# Side-chain changes in a minibinder against a Salisediminibacterium UspA domain protein

The binder covered a largely hydrophobic surface of a UspA domain protein from Salisediminibacterium, formed mainly by helices and a neighbouring strand. The 65-residue minibinder lay against it with two helices.

Target sequence: MNIVPHYEDAILEVTVDGEFTDEEITRLEAHFKEMKAGHSQVKMLLVIDNIHVTLKGLIEDLKFDMKYWNDFDKIAVVSDKKSVEIVTRLSSVLPKLEMKHFTLSKVTDATSWLKE

Starting binder: MTPEERELERKREKVRIKAQAAFGLGVALILALDPEDRDEMIRELYEAAKELLREELEAVDRAAQ

Co-folded model of the target and the binder:
């Protein structure tokens, strides 16, 4: 997992290509806390090229999601995987958080949508 | 019902909604990726979600006392 913070825009750029582990979620939380300290809401550009889940990673993601549910206003999910698109569409009905799916070729559109 | 009881009920409901949403996301991902140990992952995630929910509900109840 590669994490690039864009502090001026309050955007966390997160790229997932591999195992979705508890160590990776811990790193994400550290960057989120740093960004949240300077902003009321955080946006995420989540790029998923390839993903393999582990039980420890899913449990840690569960904790992260419960803890920070109200601290995100927009999440752009960029992936060519159909499974990721389906999960994104199911998640988009949740209150106070907008989620939208984009293909990998549309990453510029995703960034523009986050800044709207 | 008193205003205090209504407020406590509202806080507990918010915790339940968060737990359901977070668990649902995890299950949806497991089902979509269909890993070899899928059923075990769902079971363990469910137990983790129940424990986290119990802990947060207890914290809400303590704060209301």
């Amino acid at each position: 997992m590669n994490i690039v913070p864009h502090y001026e825009d309050a955007i966390l750029e997160v790229t997932v290509d591999g195992e979705f582990t508890d160590e990776e979620i811990t790193r994400l939380e550290a960057h989120f806390k740093e960004m949240k300290a300077g902003h009321s809401q955080v946006k995420m550009l989540l790029v998923i090229d390839n993903i393999h889940v582990t039980l420890k990673g899913l449990i840690e993601d569960l904790k992260f999601d419960m803890k920070y549910w109200n601290d995100f206003d927009k999440i752009a999910v960029v992936s060519d995987k159909k499974s990721v698109e389906i999960v994104t569409r199911l998640s988009s009905v949740l209150p106070k958080l907008e989620m939208k799916h984009f293909t990998l070729s549309k990453v510029t559109d995703a960034t523009s949508w986050l800044k709207e | 019902m008193t205003p205090e009881e209504r407020e406590l009920e509202r806080k507990r409901e918010k915790v339940r909604i968060k737990a359901q949403a977070a668990f649902g996301l995890g299950v949806a991902l497991i089902l979509a990726l269909d890993p070899e140990d899928r059923d075990e992952m769902i079971r363990e995630l469910y137990e983790a979600a129940k424990e986290l929910l119990r802990e947060e509900l207890e914290a809400v109840d303590r704060a209301a006392q």

All structures and effects described here were computed, and are plausible but untested predictions. Each mutant was compared with the parent, the best design at that point. Target residues are labelled as such; all others belong to the binder.

## 1. L25R and E56Y

L25, in helix 1, rested against target W69 and S91, while E56, in helix 2, grazed target M66. Scored against the target, the mutant showed essentially no change in predicted affinity and was not kept. R25 formed a salt bridge with target D65 and Y56 met target M66, gains possibly offset by K18 losing its hydrogen bond to the target backbone.

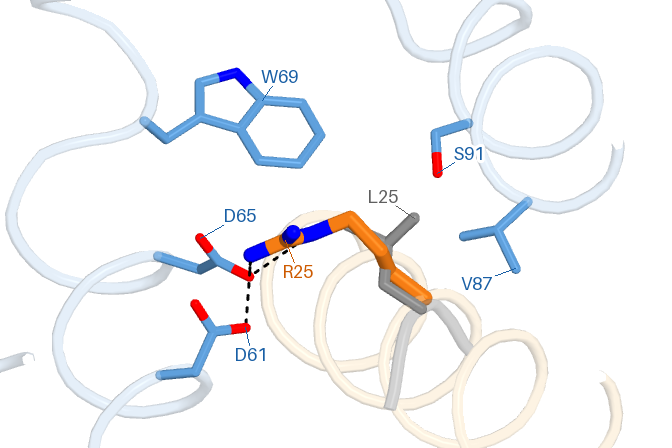
L25R near target D65, W69 and S91, with the old side chain gray, the new one orange and target residues blue. Each close-up shows one of several predicted models, with close polar atoms joined by dashes; the text goes by what most predictions agree on, which may be fewer bonds.

## 2. G26R and A48E

G26, in helix 1, scarcely reached target L58, and A48, in helix 2, contacted target I59. The pair appeared to leave predicted affinity much higher, and the mutant became the parent. R26 formed salt bridges with target D61 and D65, and E48 with target K63. Matching these charges beside the hydrophobic surface probably helped, although neither change was tested alone.

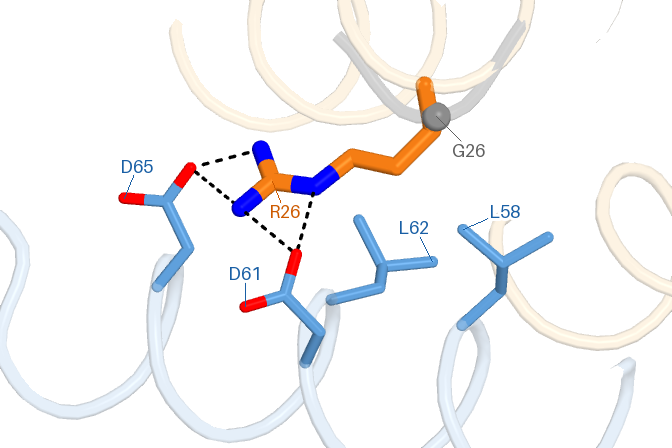
G26R with target L58, D61, L62 and D65.

## 3. A19G, A22L and F23M

In helix 1, A19 touched target M66, while A22 and F23 only brushed the region around target L62. These changes yielded a far looser binder in the model. L22 reached target D65, M66 and W69, but G19 gave up most of its contact and E48 lost its salt bridge. Glycine may have destabilized the helix, or leucine crowded a close approach.

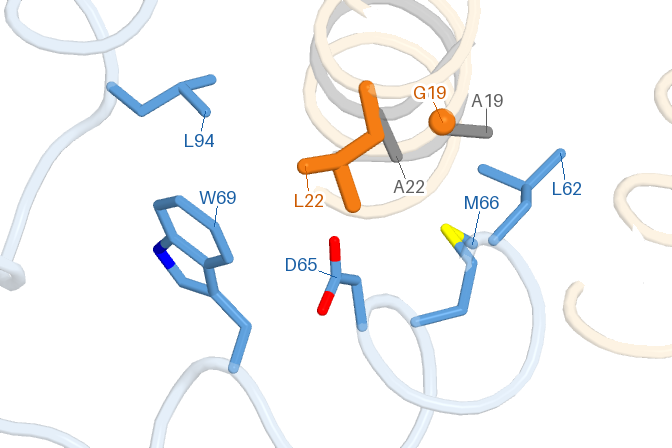
A22L and A19G with target D65, M66 and W69.

## 4. F23M and L29F

F23 skimmed target L62, and L29, further along helix 1, lay against target V87. The computed result was a loss in affinity. M23 stayed peripheral, whereas F29 contacted target I51, V53, V84 and V87. L25 left target L90, but the contacts offered no clear explanation.

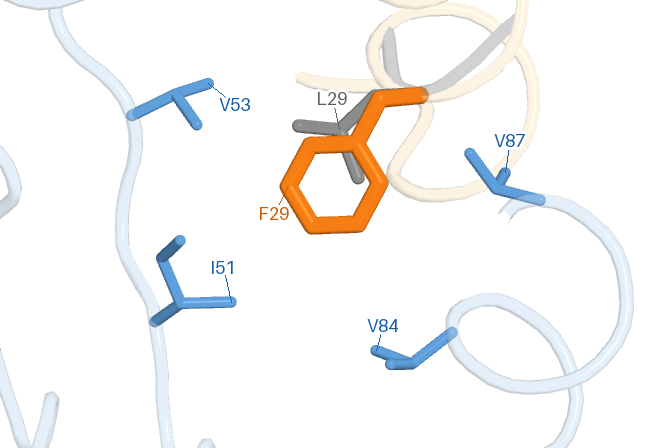
L29F with target I51, V53, V84 and V87.

## 5. R26Y and L33W

R26 paired with target D61 and D65, and L33, late in helix 1, covered target I51 and V53. The changes seemed to leave predicted affinity far lower. The mutant could not be placed reliably, so lost charge pairing and excess bulk were only possible causes.

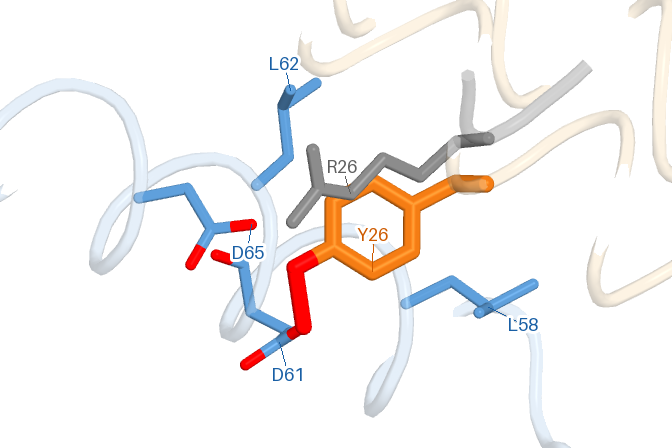
R26Y with target L58, D61, L62 and D65.

## 6. K18H and P35I

K18, in helix 1, hydrogen-bonded to the backbone of target M66 and touched target W69; loop residue P35 met target V53. Together the changes were predicted to yield a looser binder. H18 bonded to target D65 instead, and I35 hardly reached target V53. Histidine's shorter reach or a less rigid loop might have been responsible.

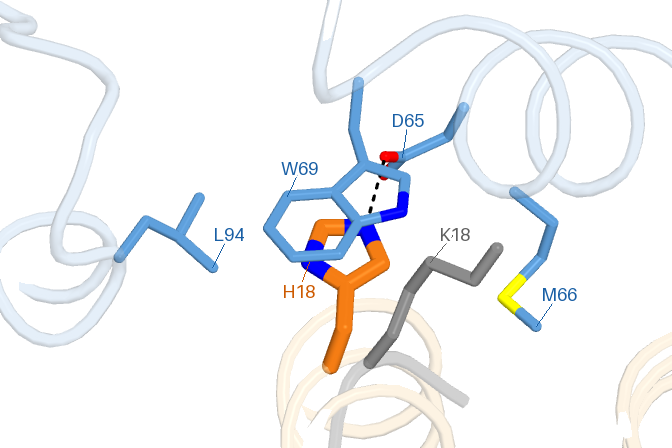
K18H with target D65, M66 and W69.

## 7. D39E, E44R and E48A

In helix 2, D39 had no lasting contact, E44 touched target L55, and E48 engaged target I59 and K63. Against the target, this mutant registered a loss in modelled affinity. E39 remained free and R44 kept its neighbour, but A48 could not form the salt bridge to target K63, a plausible contributor.

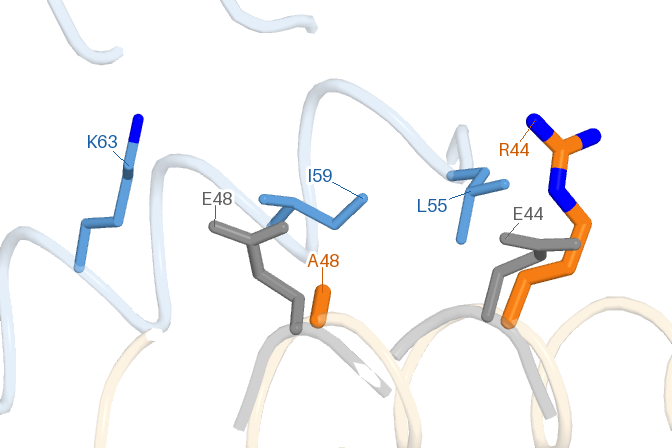
E48A and E44R with target L55, I59 and K63.

## 8. R26V and M41W

R26 bridged target D61 and D65, while M41, in helix 2, sat against target V53 and T54. Computed affinity appeared to end up lower. V26 touched target L62, and W41 extended to target L55 and L58. The added hydrophobic contact apparently did not replace the salt bridges.

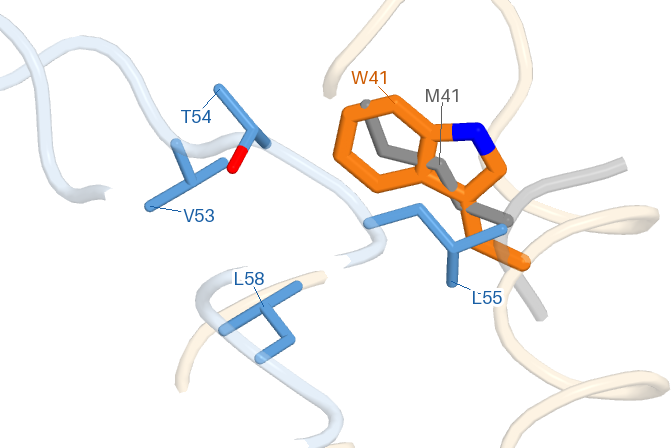
M41W with target V53, T54, L55 and L58.

## 9. K18R, A19L and L33S

K18 contacted target M66 and W69, A19 target M66, and L33 target I51 and V53. Applied together, the changes yielded a binder predicted to be tighter, which became the parent. R18 formed a salt bridge with target D65, L19 added target L62, and S33 hydrogen-bonded to the backbone of target I51 and V53. A small hydroxyl plausibly suited that exposed backbone, though any of the changes could have contributed.

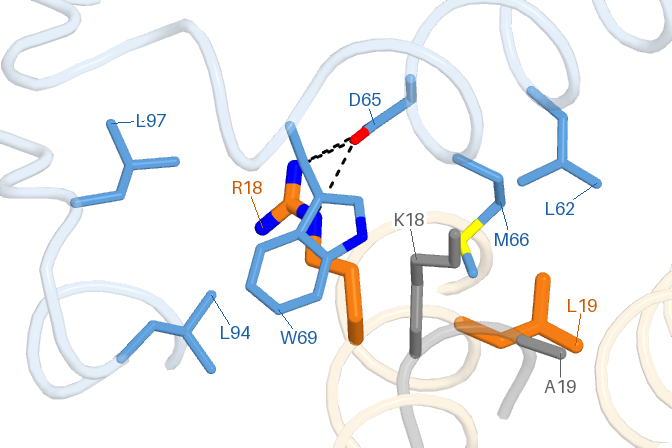
K18R and A19L with target L62, D65, M66 and W69.

## 10. A28P and L29H

A28 made a backbone hydrogen bond to target S83, and L29 now nestled against target F20, I51 and L58. The prediction was a large loss in affinity, with no dependable binding geometry. Proline probably disrupted helix 1, and polar histidine may have fitted poorly among hydrophobic neighbours.

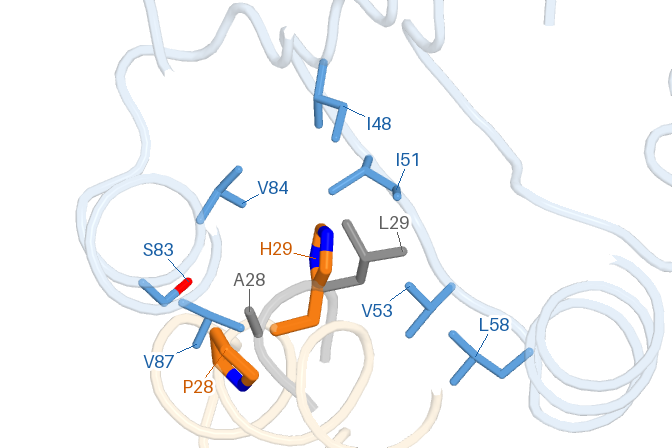
L29H and A28P, laid onto the parent's pose, with target I51, L58, S83 and V87.

## 11. L25F, L31Q and L52Y

L25 touched target V87 and M99, L31 target S83, and L52, in helix 2, target L62, K63 and M66. The changes seemed to leave predicted affinity about where it was, and the parent was retained. F25 additionally reached target L46 and V77, while Q31 withdrew from target S83 and Y52 lost target L62. Gains and losses may have cancelled.

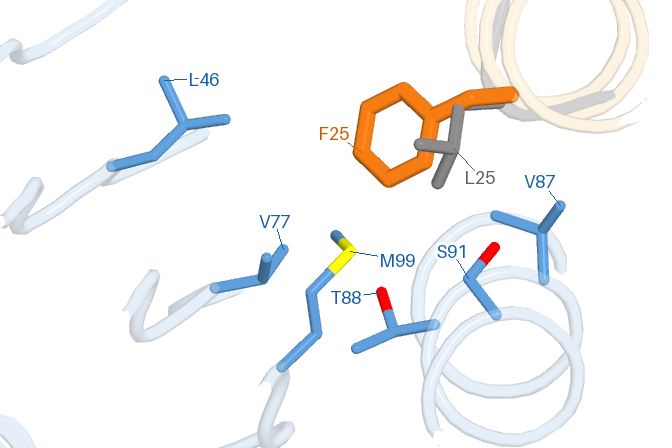
L25F with target L46, V77, V87 and M99.

## 12. A22L, L29R and L52P

A22 adjoined target D65, L29 sat among target F20, I51 and L58, and L52 covered target L62, K63 and M66. This combination yielded a much looser binder in the model, and no trustworthy pose emerged. A buried charge, a proline within helix 2 and crowding at position 22 were all possible causes.

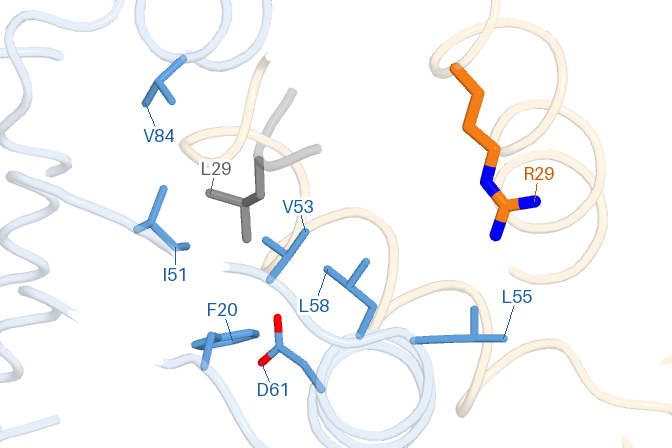
L29R, laid onto the parent's pose, with target F20, I51 and L58.

## 13. R18F, F23M and E44D

R18 paired with target D65, F23 grazed target L62, and E44 touched target L55. Scored against the target, the mutant lost predicted affinity. F18 lay against target D65, M66, W69 and L94, M23 settled onto target L62, and D44 kept its contact. Losing the salt bridge may have outweighed the extra packing.

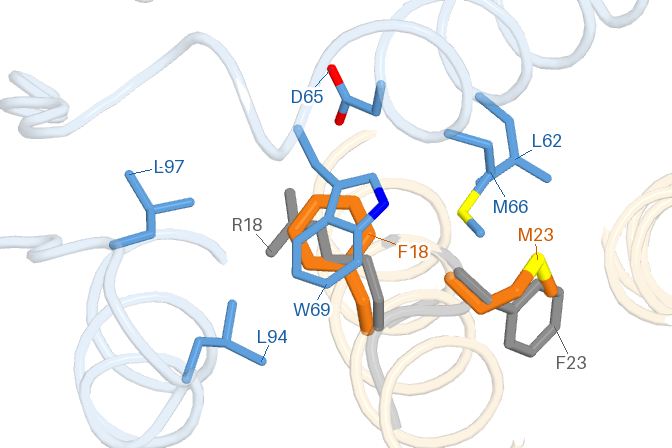
R18F and F23M with target L62, D65, W69 and L94.

## 14. I17M, L25F and E56H

I17, in helix 1, and E56 lightly touched target L94 and M66, respectively; L25 contacted target V87 and M99. The changes appeared to leave modelled affinity higher, and this mutant became the parent. F25 reached strand residues L46, I48 and V77 of the target, H56 engaged target M66, and M17 remained marginal. The ring probably filled a hydrophobic pocket, but mutant 11 had carried it without a gain, so the accompanying changes seemed to matter.

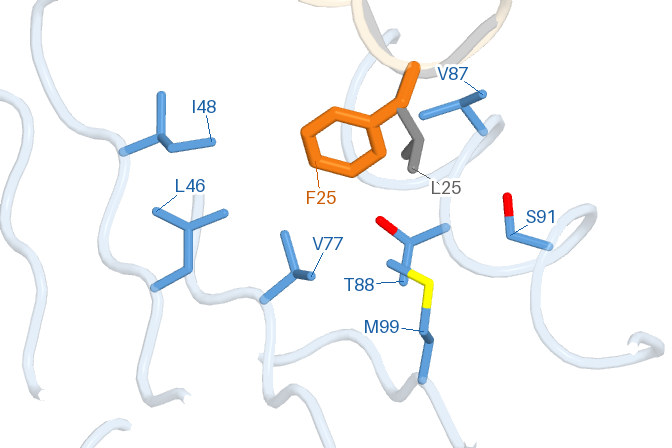
L25F with target L46, I48, V77, V87 and M99.

## 15. R18Y and F25W

R18 held its salt bridge to target D65, and F25 occupied the pocket by target L46 and I48. Replacing both was predicted to yield a looser binder. Y18 exchanged the bridge for a hydrogen bond to the backbone of target P95. W25 bonded to target S91 but left target L46 and I48, perhaps being too large to sit as deeply.

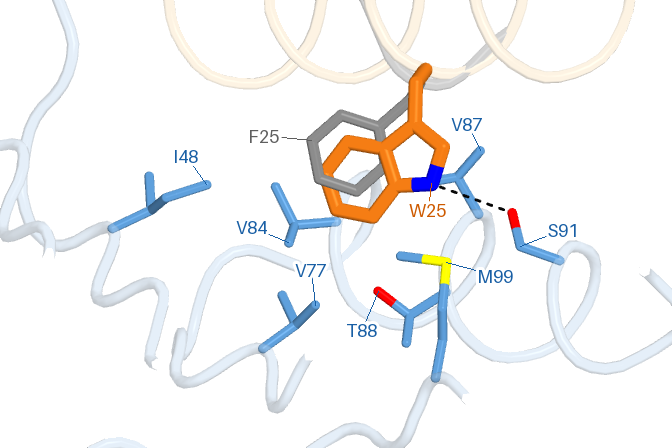
F25W with target I48, V77, S91 and M99.

## 16. R26Y, I30V and S33T

R26 bridged target D61 and D65, I30 touched target L58, and S33 bonded to the target strand. The computed outcome was a large loss in affinity. Y26 hydrogen-bonded to target D61 without pairing charges, V30 and T33 made only glancing contact, and F25 left target L46 and I48. Several anchors seemed to have weakened together.

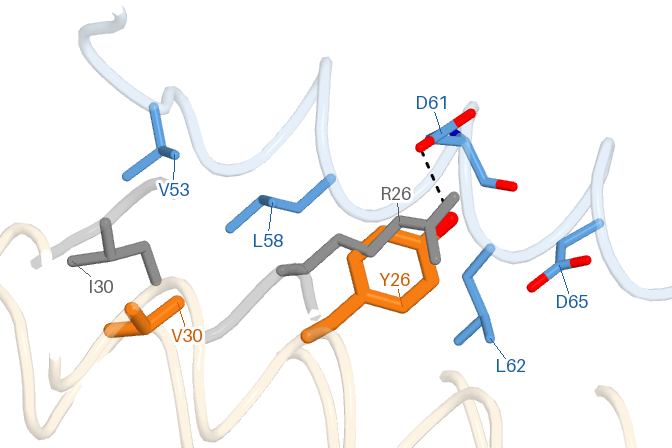
R26Y and I30V with target L58, D61, L62 and D65.

## 17. F25Y, L29I and S33V

F25 filled its pocket, L29 touched target F20, I51 and L58, and S33 bonded to target I51 and V53. These changes seemed to leave predicted affinity lower. Y25 contacted only target V87 and T88, I29 kept only target I51, and V33 lacked the hydrogen bonds. The pocket may have disfavored a hydroxyl, while the strand benefited from one.

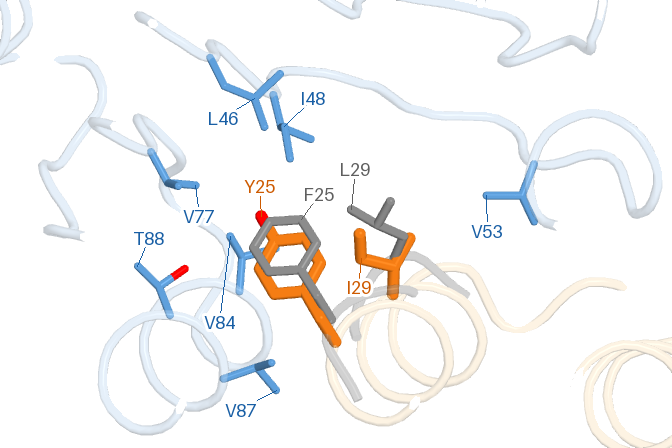
F25Y and L29I with target L46, I48, V87 and T88.

## 18. F23V, R26L and H56F

F23 brushed target L62, R26 paired with target D61 and D65, and H56 rested on target M66. The changes yielded a binder expected to be looser. V23 and L26 contacted target L62 and F56 kept its neighbour, but the salt bridges from positions 18 and 26 disappeared, which was the likeliest cost.

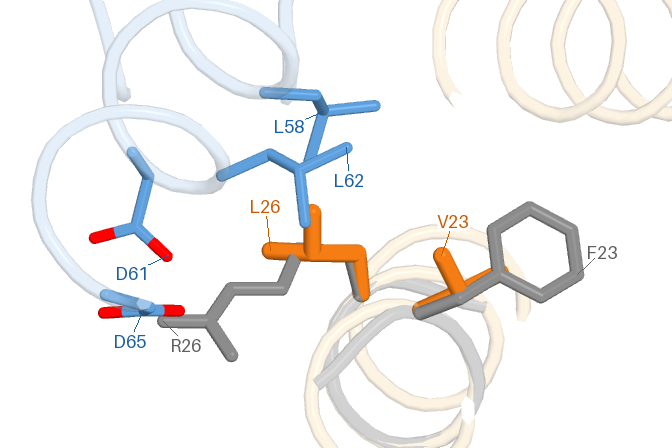
R26L and F23V with target L58, D61, L62 and D65.

## The resulting design and the target's preferences

Mutant 14 was the best design overall, with predicted affinity far above that of the start. It carried I17M, K18R, A19L, L25F, G26R, L33S, A48E and E56H, and its interface was modelled with confidence.

Final binder: MTPEERELERKREKVRMRLQAAFGFRVALILASDPEDRDEMIRELYEEAKELLREHLEAVDRAAQ

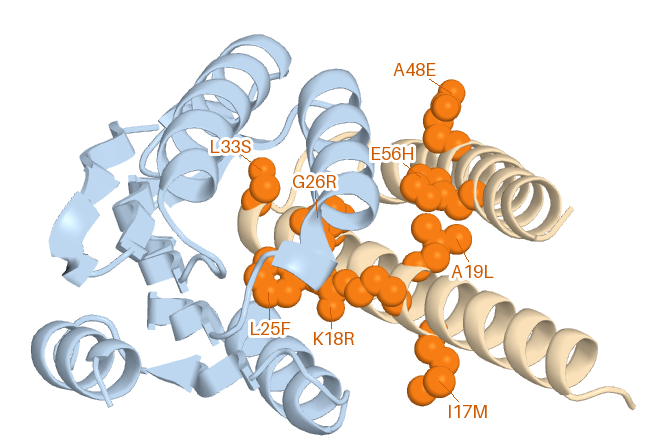
The whole final complex, with the target pale blue, the binder pale orange and side chains that differ from the start as orange spheres.

The predictions favored a hydrophobic centre flanked by matched polar groups, although no change was tested alone. On helix 1, they favored arginine at 18 facing target D65, arginine at 26 spanning target D61 and D65, phenylalanine at 25 in the pocket, leucine at 29 against target F20, I51 and L58, and serine at 33 along the strand backbone. On helix 2, M41, L45 and L52 supplied hydrophobic cover, and H56 met target M66. Glutamate at 48 appeared useful, though its salt bridge was absent from the final model.

The predictions disfavored mutants that replaced either arginine with an uncharged residue, put tryptophan or tyrosine at 25, changed L29, or placed threonine, valine or tryptophan at 33. Leucine at 22, and glycine or proline introduced within a helix, appeared only in mutants with large predicted losses. Broader contact did not by itself signal a better design.